Tuning a minibinder against a calcium-binding protein from Clostridiaceae

The surface this binder covers consists of an exposed β-strand edge, a neighbouring loop with two tyrosines and a proline, and a patch where a leucine lies near acidic side chains. It belongs to a calcium-binding protein from Clostridiaceae, possibly shown here as a single domain, and the binder is an 80-residue miniprotein. Every structure and binding outcome below comes from prediction, and none has been measured.

Target sequence: MQWDIECKQDERIYNVIKDVEDSDYMGVMNEWGAYLNKNMKFPFEAIVAENEVYYPIEYGDILKVIRISMIDDLHGVIVDVQKGKHNCTIELCQLETNGENKQLLDDYNMWFSNM

Starting binder: MTKEELTELLLDYAEIDKSKIKSIDAEIKKEGDITIFTAYIIYDPKKLEADEDNYSAFAQLKLDKNGNILQSMALKNRKR

Structure prediction before any mutation:
């Protein structure tokens, strides 16, 4: 898989996707899923930073991210989250975090938004 | 609950505007006492606002035997 490298973030992203064929979008998503599942610390706190969510999730919410739930070529990495008593499943790309997982999440979101 | 009742519950819960919907393909699955209701929703492009670019949604509810919502998922299709 090709990725233009202009900075350290680009190098990290390229290293995740480099061994997957360009036409194998599900393969790329599986690599992201495996990489994030290996390196992220769960559970973690995140904020809903995108406005493409449905109730009960709202822009600006603080959520507890529990686990990677599934991988989808259209929606990318999908996570189980908790908002109070609500158990929801949403796209990881809707979230940002300032904790331990910040670089990992920023890298995934950069790739997913520019793919 | 009937497919029609589950559809209304899902749309109400996720606050999906029924008036914008062109079609829904839905499925009821039982796993023990858990009901899993899955819906693939296609919006009518003529009913969407000018700045809306989500033409479909994938949604799911998991319900206990009493009809309480255990888990919800609603995903907008915004990939090109």
């Amino acid at each position: 898989m090709q990725w233009d490298i202009e900075c350290k973030q680009d190098e990290r992203i390229y290293n995740v996707i480099k061994d997957v064929e360009d036409s194998d979008y599900m393969g790329v998503m599986n690599e992201w899923g495996a990489y994030l599942n290996k390196n992220m610390k769960f559970p973690f706190e995140a904020i809903v930073a995108e406005n493409e969510v449905y109730y009960p999730i709202e822009y600006g919410d603080i959520l507890k991210v529990i686990r990677i739930s599934m991988i989808d070529d259209l929606h990318g990495v999908i996570v189980d989250v908790q908002k109070g008593k609500h158990n929801c499943t949403i796209e990881l790309c809707q979230l940002e975090t300032n904790g331990e997982n910040k670089q990992l999440l920023d890298d995934y979101n950069m790739w997913f938004s520019n793919m | 609950m009937t497919k029609e009742e589950l559809t209304e519950l899902l749309l109400d819960y996720a606050e999906i505007d029924k008036s914008k919907i062109k079609s829904i393909d839905a499925e009821i699955k039982k796993e023990g006492d858990i009901t899993i209701f899955t819906a693939y929703i296609i919006y009518d492009p003529k009913k969407l606002e000018a700045d809306e670019d989500n033409y479909s949604a994938f949604a799911q509810l998991k319900l206990d035997k009493n009809g309480n919502i255990l888990q919800s998922m609603a995903l907008k299709n915004r990939k090109r």

In the starting model, the binder's fourth strand runs along the target's edge strand, with binder S72 making backbone hydrogen bonds to target N87 and T89. Binder Y13, E15, I16, Y43, A57 and A74 gather around the target loop of Y54, Y55 and P56, while the binder's tail reaches target E52, L74 and E91. Each design is made from the parent sequence, meaning the best so far, and compared with it. Mutations always refer to the binder.

The first design combines L70V and L75Y in the fourth strand and is predicted to impair binding severely. In the parent, L70 hydrogen-bonds through its backbone to target N87, and L75 rests against target H75 and I90. The mutant cannot be placed reliably on the target. Tyrosine may be too large for the leucine's niche, but the two mutations are not separated.

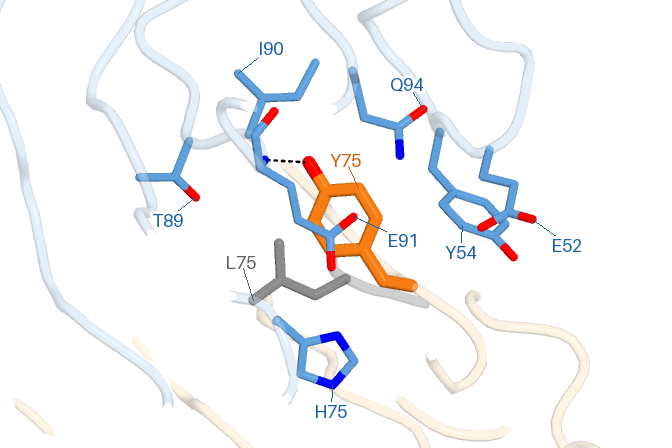
L75Y is shown with the old side chain in gray, the new one in orange, and target residues, including H75 and I90, in blue. Each close-up shows one of several predicted models, with close polar atoms joined by dashes; the discussion ignores those that don't recur across predictions.

A14H, in the first helix, is predicted to improve binding. The alanine only grazes target Y54 and Y55, whereas histidine lies against Y54, probably covering tyrosine surface that a methyl group cannot reach. A14H joins the parent sequence.

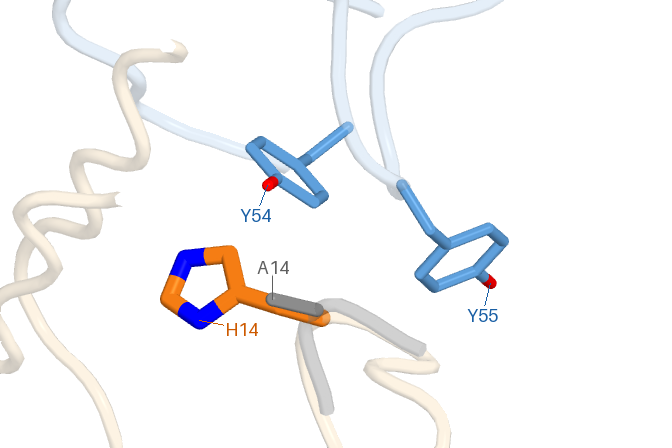
A14H is shown beside target Y54 and Y55.

At the same position, H14F leaves predicted binding about the same. Phenylalanine also meets target Y54. Binder Y13 gains contact with target Y55, while the hydrogen bonds from Y13 to target H86 and from binder Y43 to target Y54 disappear. A ring at position 14 seems to matter more than its polarity. The parent keeps histidine.

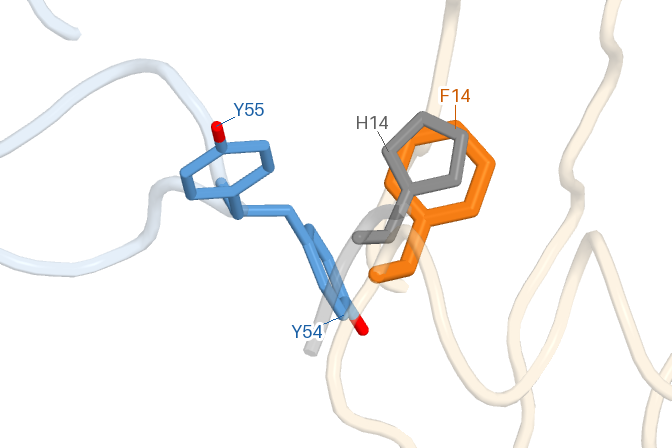
H14F is shown beside target Y54 and Y55.

Pairing I24V in the first strand with N77D in the tail improves predicted binding. Position 24 has no lasting contact with the target as either residue. N77 hydrogen-bonds to target H75 in the parent, and the aspartate instead leans on target L74. That exchange does not readily explain the gain, and neither mutation can be credited alone. Both are carried forward.

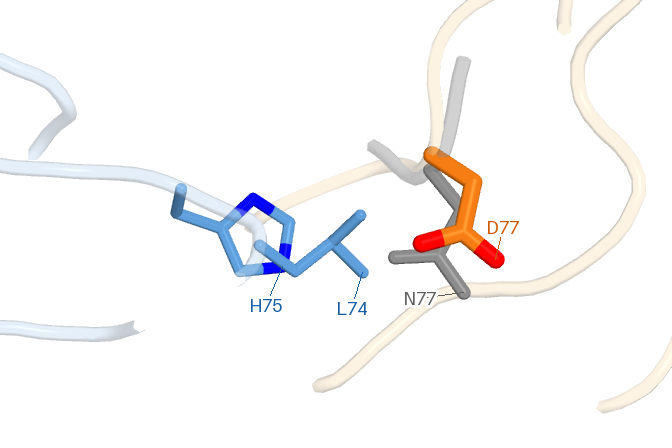
N77D is shown with target L74 and H75.

F37V with Q71H makes little difference to predicted binding. Position 37, in the second strand, stays out of the interface. In the fourth strand, histidine preserves the glutamine's contacts with target N87 and C88 and its hydrogen bond to target T89, losing the bond to the C88 backbone. Binder Y13 also picks up target Y55. The parent sequence stands.

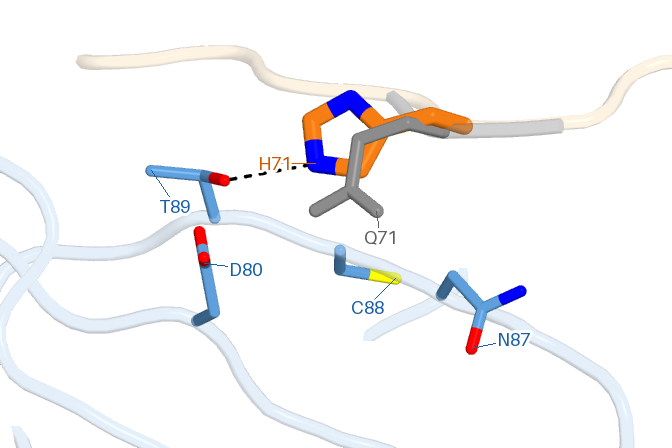
Q71H is shown with target D80, N87, C88 and T89.

Y43L, in the second strand, is predicted to impair binding. The tyrosine hydrogen-bonds to target Y54, whereas leucine, shorter and without a hydroxyl, makes no consistent contact. Binder A57 also loses target Y54, and binder K76 no longer presses against target E52, though Y13 gains target Y55. Since H14F loses the same hydrogen bond at no net cost, the ring's support of its neighbours may matter too. Y43 stays.

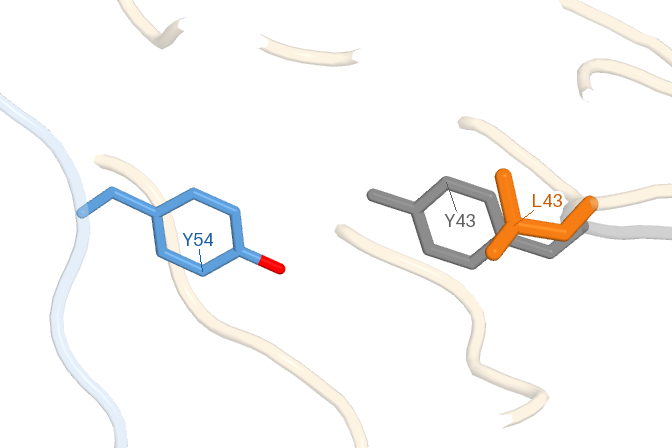
Y43L is shown next to target Y54.

Combining D33E with Q71H has no appreciable effect on predicted binding. Loop position 33 does not engage the target with either acid. H71 again lies against target N87 and C88 and bonds to target T89, which suggests that the glutamine's extra backbone bond is dispensable. Neither mutation is kept.

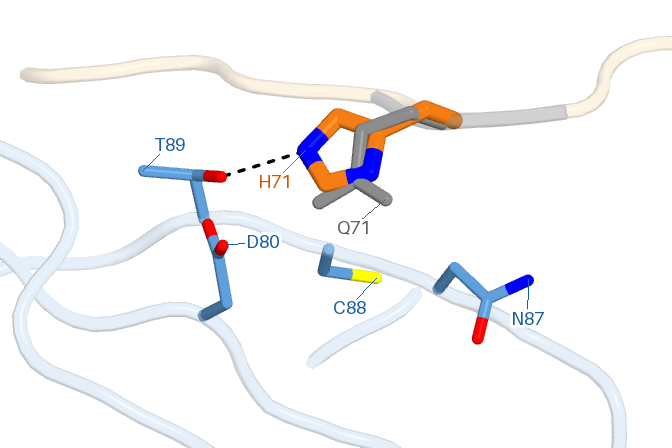
Q71H is shown near target N87, C88 and T89.

Q71F and S72W, neighbours in the fourth strand, are predicted to impair binding greatly. The parent's residues hydrogen-bond along target N87 to T89, and the mutant has no dependable bound arrangement. Phenylalanine cannot make the glutamine's side-chain hydrogen bonds, and a bulky tryptophan could hold the paired backbones apart. Either could be responsible, and both are dropped.

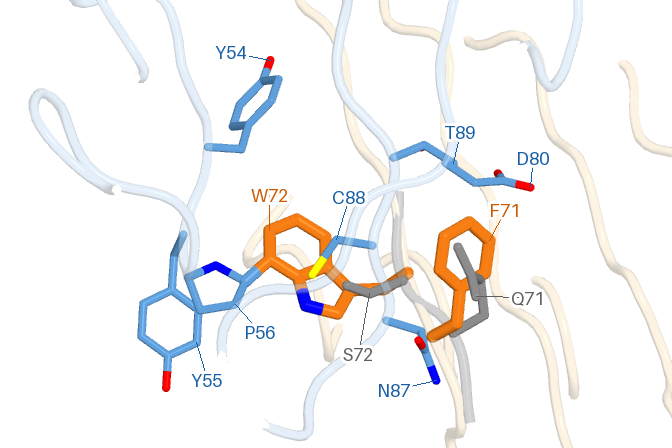
Q71F and S72W are shown with target Y54 to P56 and N87 to T89.

With Y43L and S72L together, predicted binding falls sharply. The parent uses these positions to bond to target Y54 and to pair with target N87 and T89, but the mutant's placement is too uncertain to assign contacts. Y43L alone is less damaging, so S72L appears to add to the harm. Although the serine bonds through its backbone, its small size probably lets the strands approach closely. The parent is unchanged.

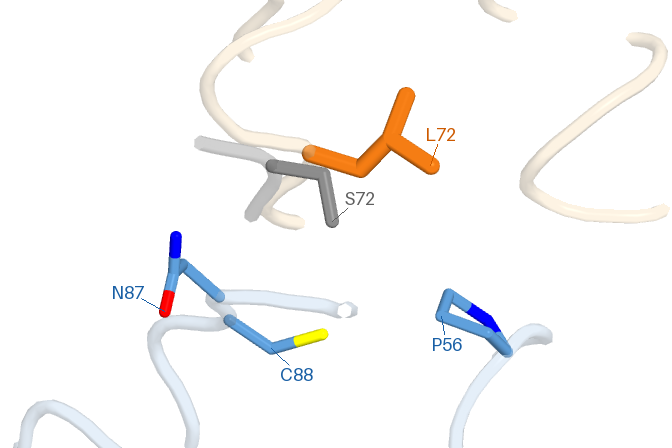
S72L, with the variant laid onto the earlier design's pose, is shown near target P56, N87 and C88.

M73L, in the fourth strand, impairs predicted binding. Both side chains rest on target T89, and binder R80 even gains a hydrogen bond to the backbone of target L74, so the contacts do not explain the loss. Perhaps flexible, unbranched methionine fits the strand's surface better. It is retained.

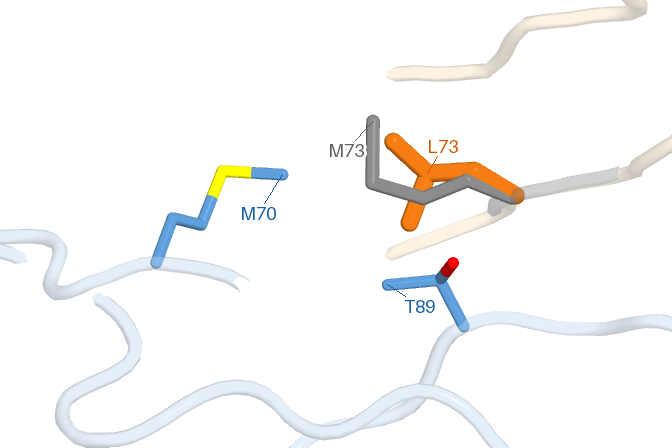
M73L is shown with target M70 and T89.

F58H in the third strand and K76A in the fourth are together predicted to improve binding. H58 brushes target H75, where phenylalanine has no stable contact. K76 lies against target E52 and Y54 and forms a salt bridge with E52, whereas alanine only skims the target. Binder R78 now takes up a salt bridge with E52 and bonds to the backbone of target L74. Binder Y13 gains target Y55, and binder A57 loses target Y54. Removing the lysine may let the tail settle, though the contribution of each mutation is unknown. Both enter the parent sequence.

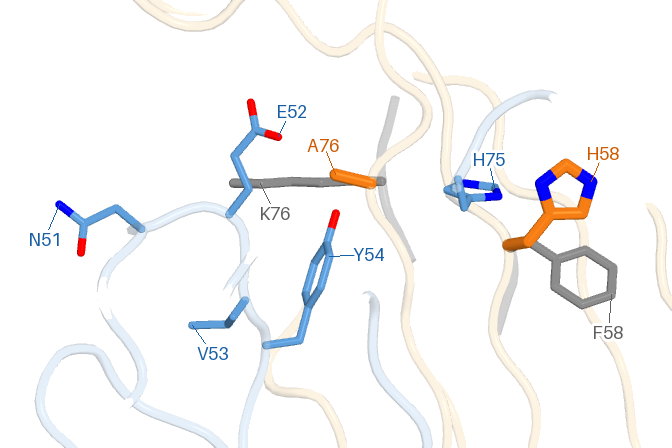
K76A and F58H are shown with target E52, Y54 and H75.

A design carrying A74Y in the fourth strand and R80H at the tail's tip is predicted to impair binding. Position 80 moves from target Y25 and L74 to target F112. Y74 still touches target Y54, but binder H14, I16 and Y43 all lose their hold on that residue, suggesting that the new ring crowds them out. New links from H14 to the backbone of target Y55 and from binder R78 to target E50 apparently fail to compensate. The blame cannot be divided, and neither mutation is kept.

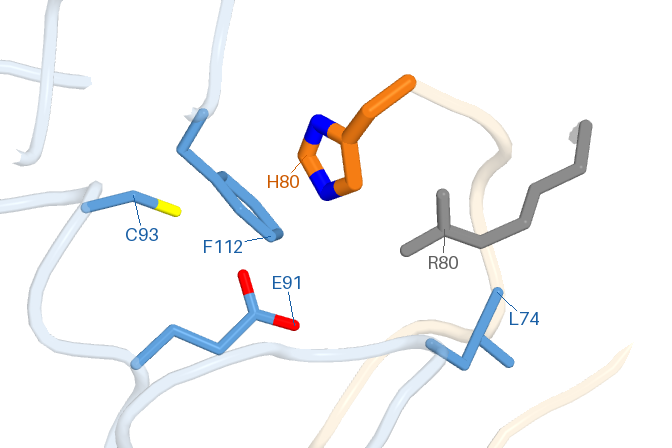
R80H, with the old binder laid onto the new pose, is shown near target L74, E91 and F112.

R78K, in the tail, is neutral for predicted binding. The arginine forms salt bridges with target E52 and E91, bonds to the backbone of target L74 and lies against target F112. Lysine makes only glancing contact with E52 and L74. The contacts would suggest a loss and so do not account for the result. The parent keeps arginine.

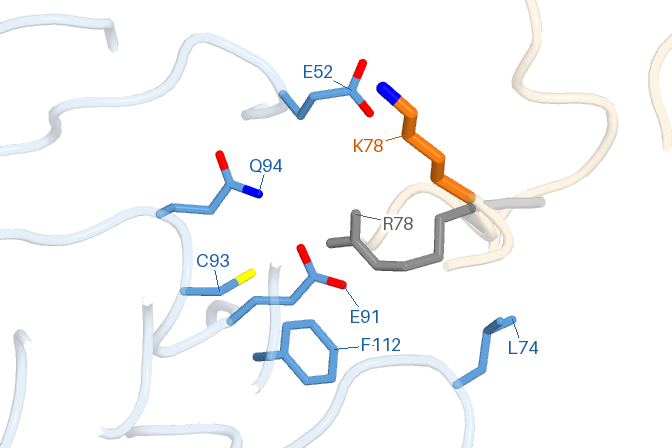
R78K is shown with target E52, L74, E91 and F112.

Putting M73L together with A74I is predicted to impair binding severely. L73 touches target M70 as well as T89, and I74 still meets target Y54. Contacts shift elsewhere: binder Y13 leaves target Y55 and leans on target H86, binder H14 and N54 gain hydrogen bonds to the target's tyrosine loop, binder Q71 no longer rests on target C88, and binder R78 loses its bond to target L74. The loss exceeds that of M73L alone, so the branched isoleucine probably disturbs the fit beside target Y54. Both mutations are discarded.

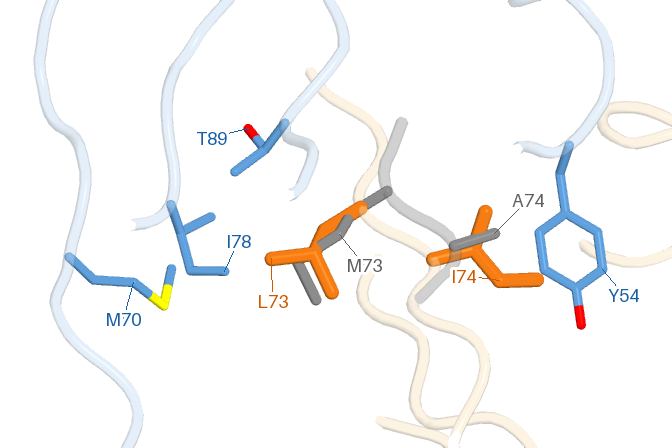
M73L and A74I are shown with target Y54, M70, I78 and T89.

Predicted binding holds roughly steady with R78G. Glycine gives up all of the arginine's contacts, while binder N54 gains a hydrogen bond to target Y54. Taken with R78K, this suggests that the salt bridges add little net benefit, as is common for charges on a mobile tail that water can solvate. The parent sequence is retained.

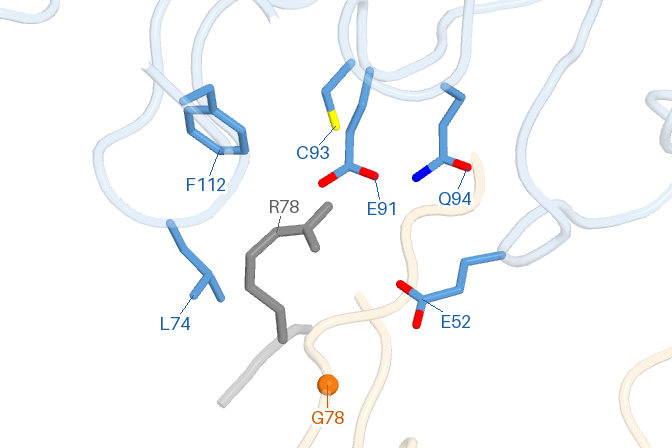
R78G is shown with target E52, L74, E91 and F112.

K22R with Q71N leaves predicted binding essentially unchanged. Position 22, in the first strand, remains outside the interface. Like histidine, asparagine at 71 keeps the contacts with target N87 and C88 and the hydrogen bond to target T89, but not the bond to the C88 backbone. In the binder's tail, R80 replaces R78 against target F112, and R78 loses its bond to target L74. Neither mutation is adopted.

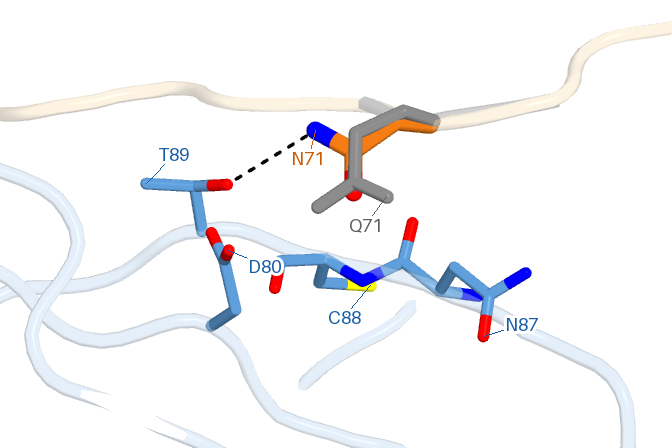
Q71N is shown with target D80, N87, C88 and T89.

The best design overall carries A14H, I24V, F58H, K76A and N77D. It is predicted to bind far better than the starting binder, and its interface is modelled with confidence.

Final binder: MTKEELTELLLDYHEIDKSKIKSVDAEIKKEGDITIFTAYIIYDPKKLEADEDNYSAHAQLKLDKNGNILQSMALADRKR

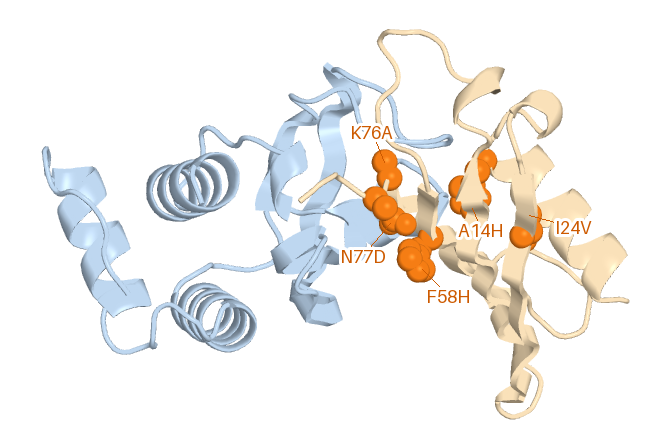
The whole final complex is shown with the target in pale blue, the binder in pale orange, and side chains that differ from the start as orange spheres.

The predictions favor a binder that pairs a strand with target N87 to T89 and surrounds target Y54. Along that binder strand, they favor a polar residue at 71 that can bond to target T89 (glutamine, histidine or asparagine), a small serine at 72, methionine at 73, alanine at 74, and leucine at 75 against target H75 and I90. Around the target's tyrosine loop, they favor a ring at binder position 14 and tyrosine at 43, alongside the untested Y13, E15 and I16. Alanine at 76 and aspartate at 77 belong to favorable pairs of mutations, while position 78 is tolerant despite the arginine's many contacts. The changes to avoid are leucine at 43 or 73 and, judging from paired mutations, added bulk at 72, 74 or 75, where the binder's strand appears to fit closely against the target.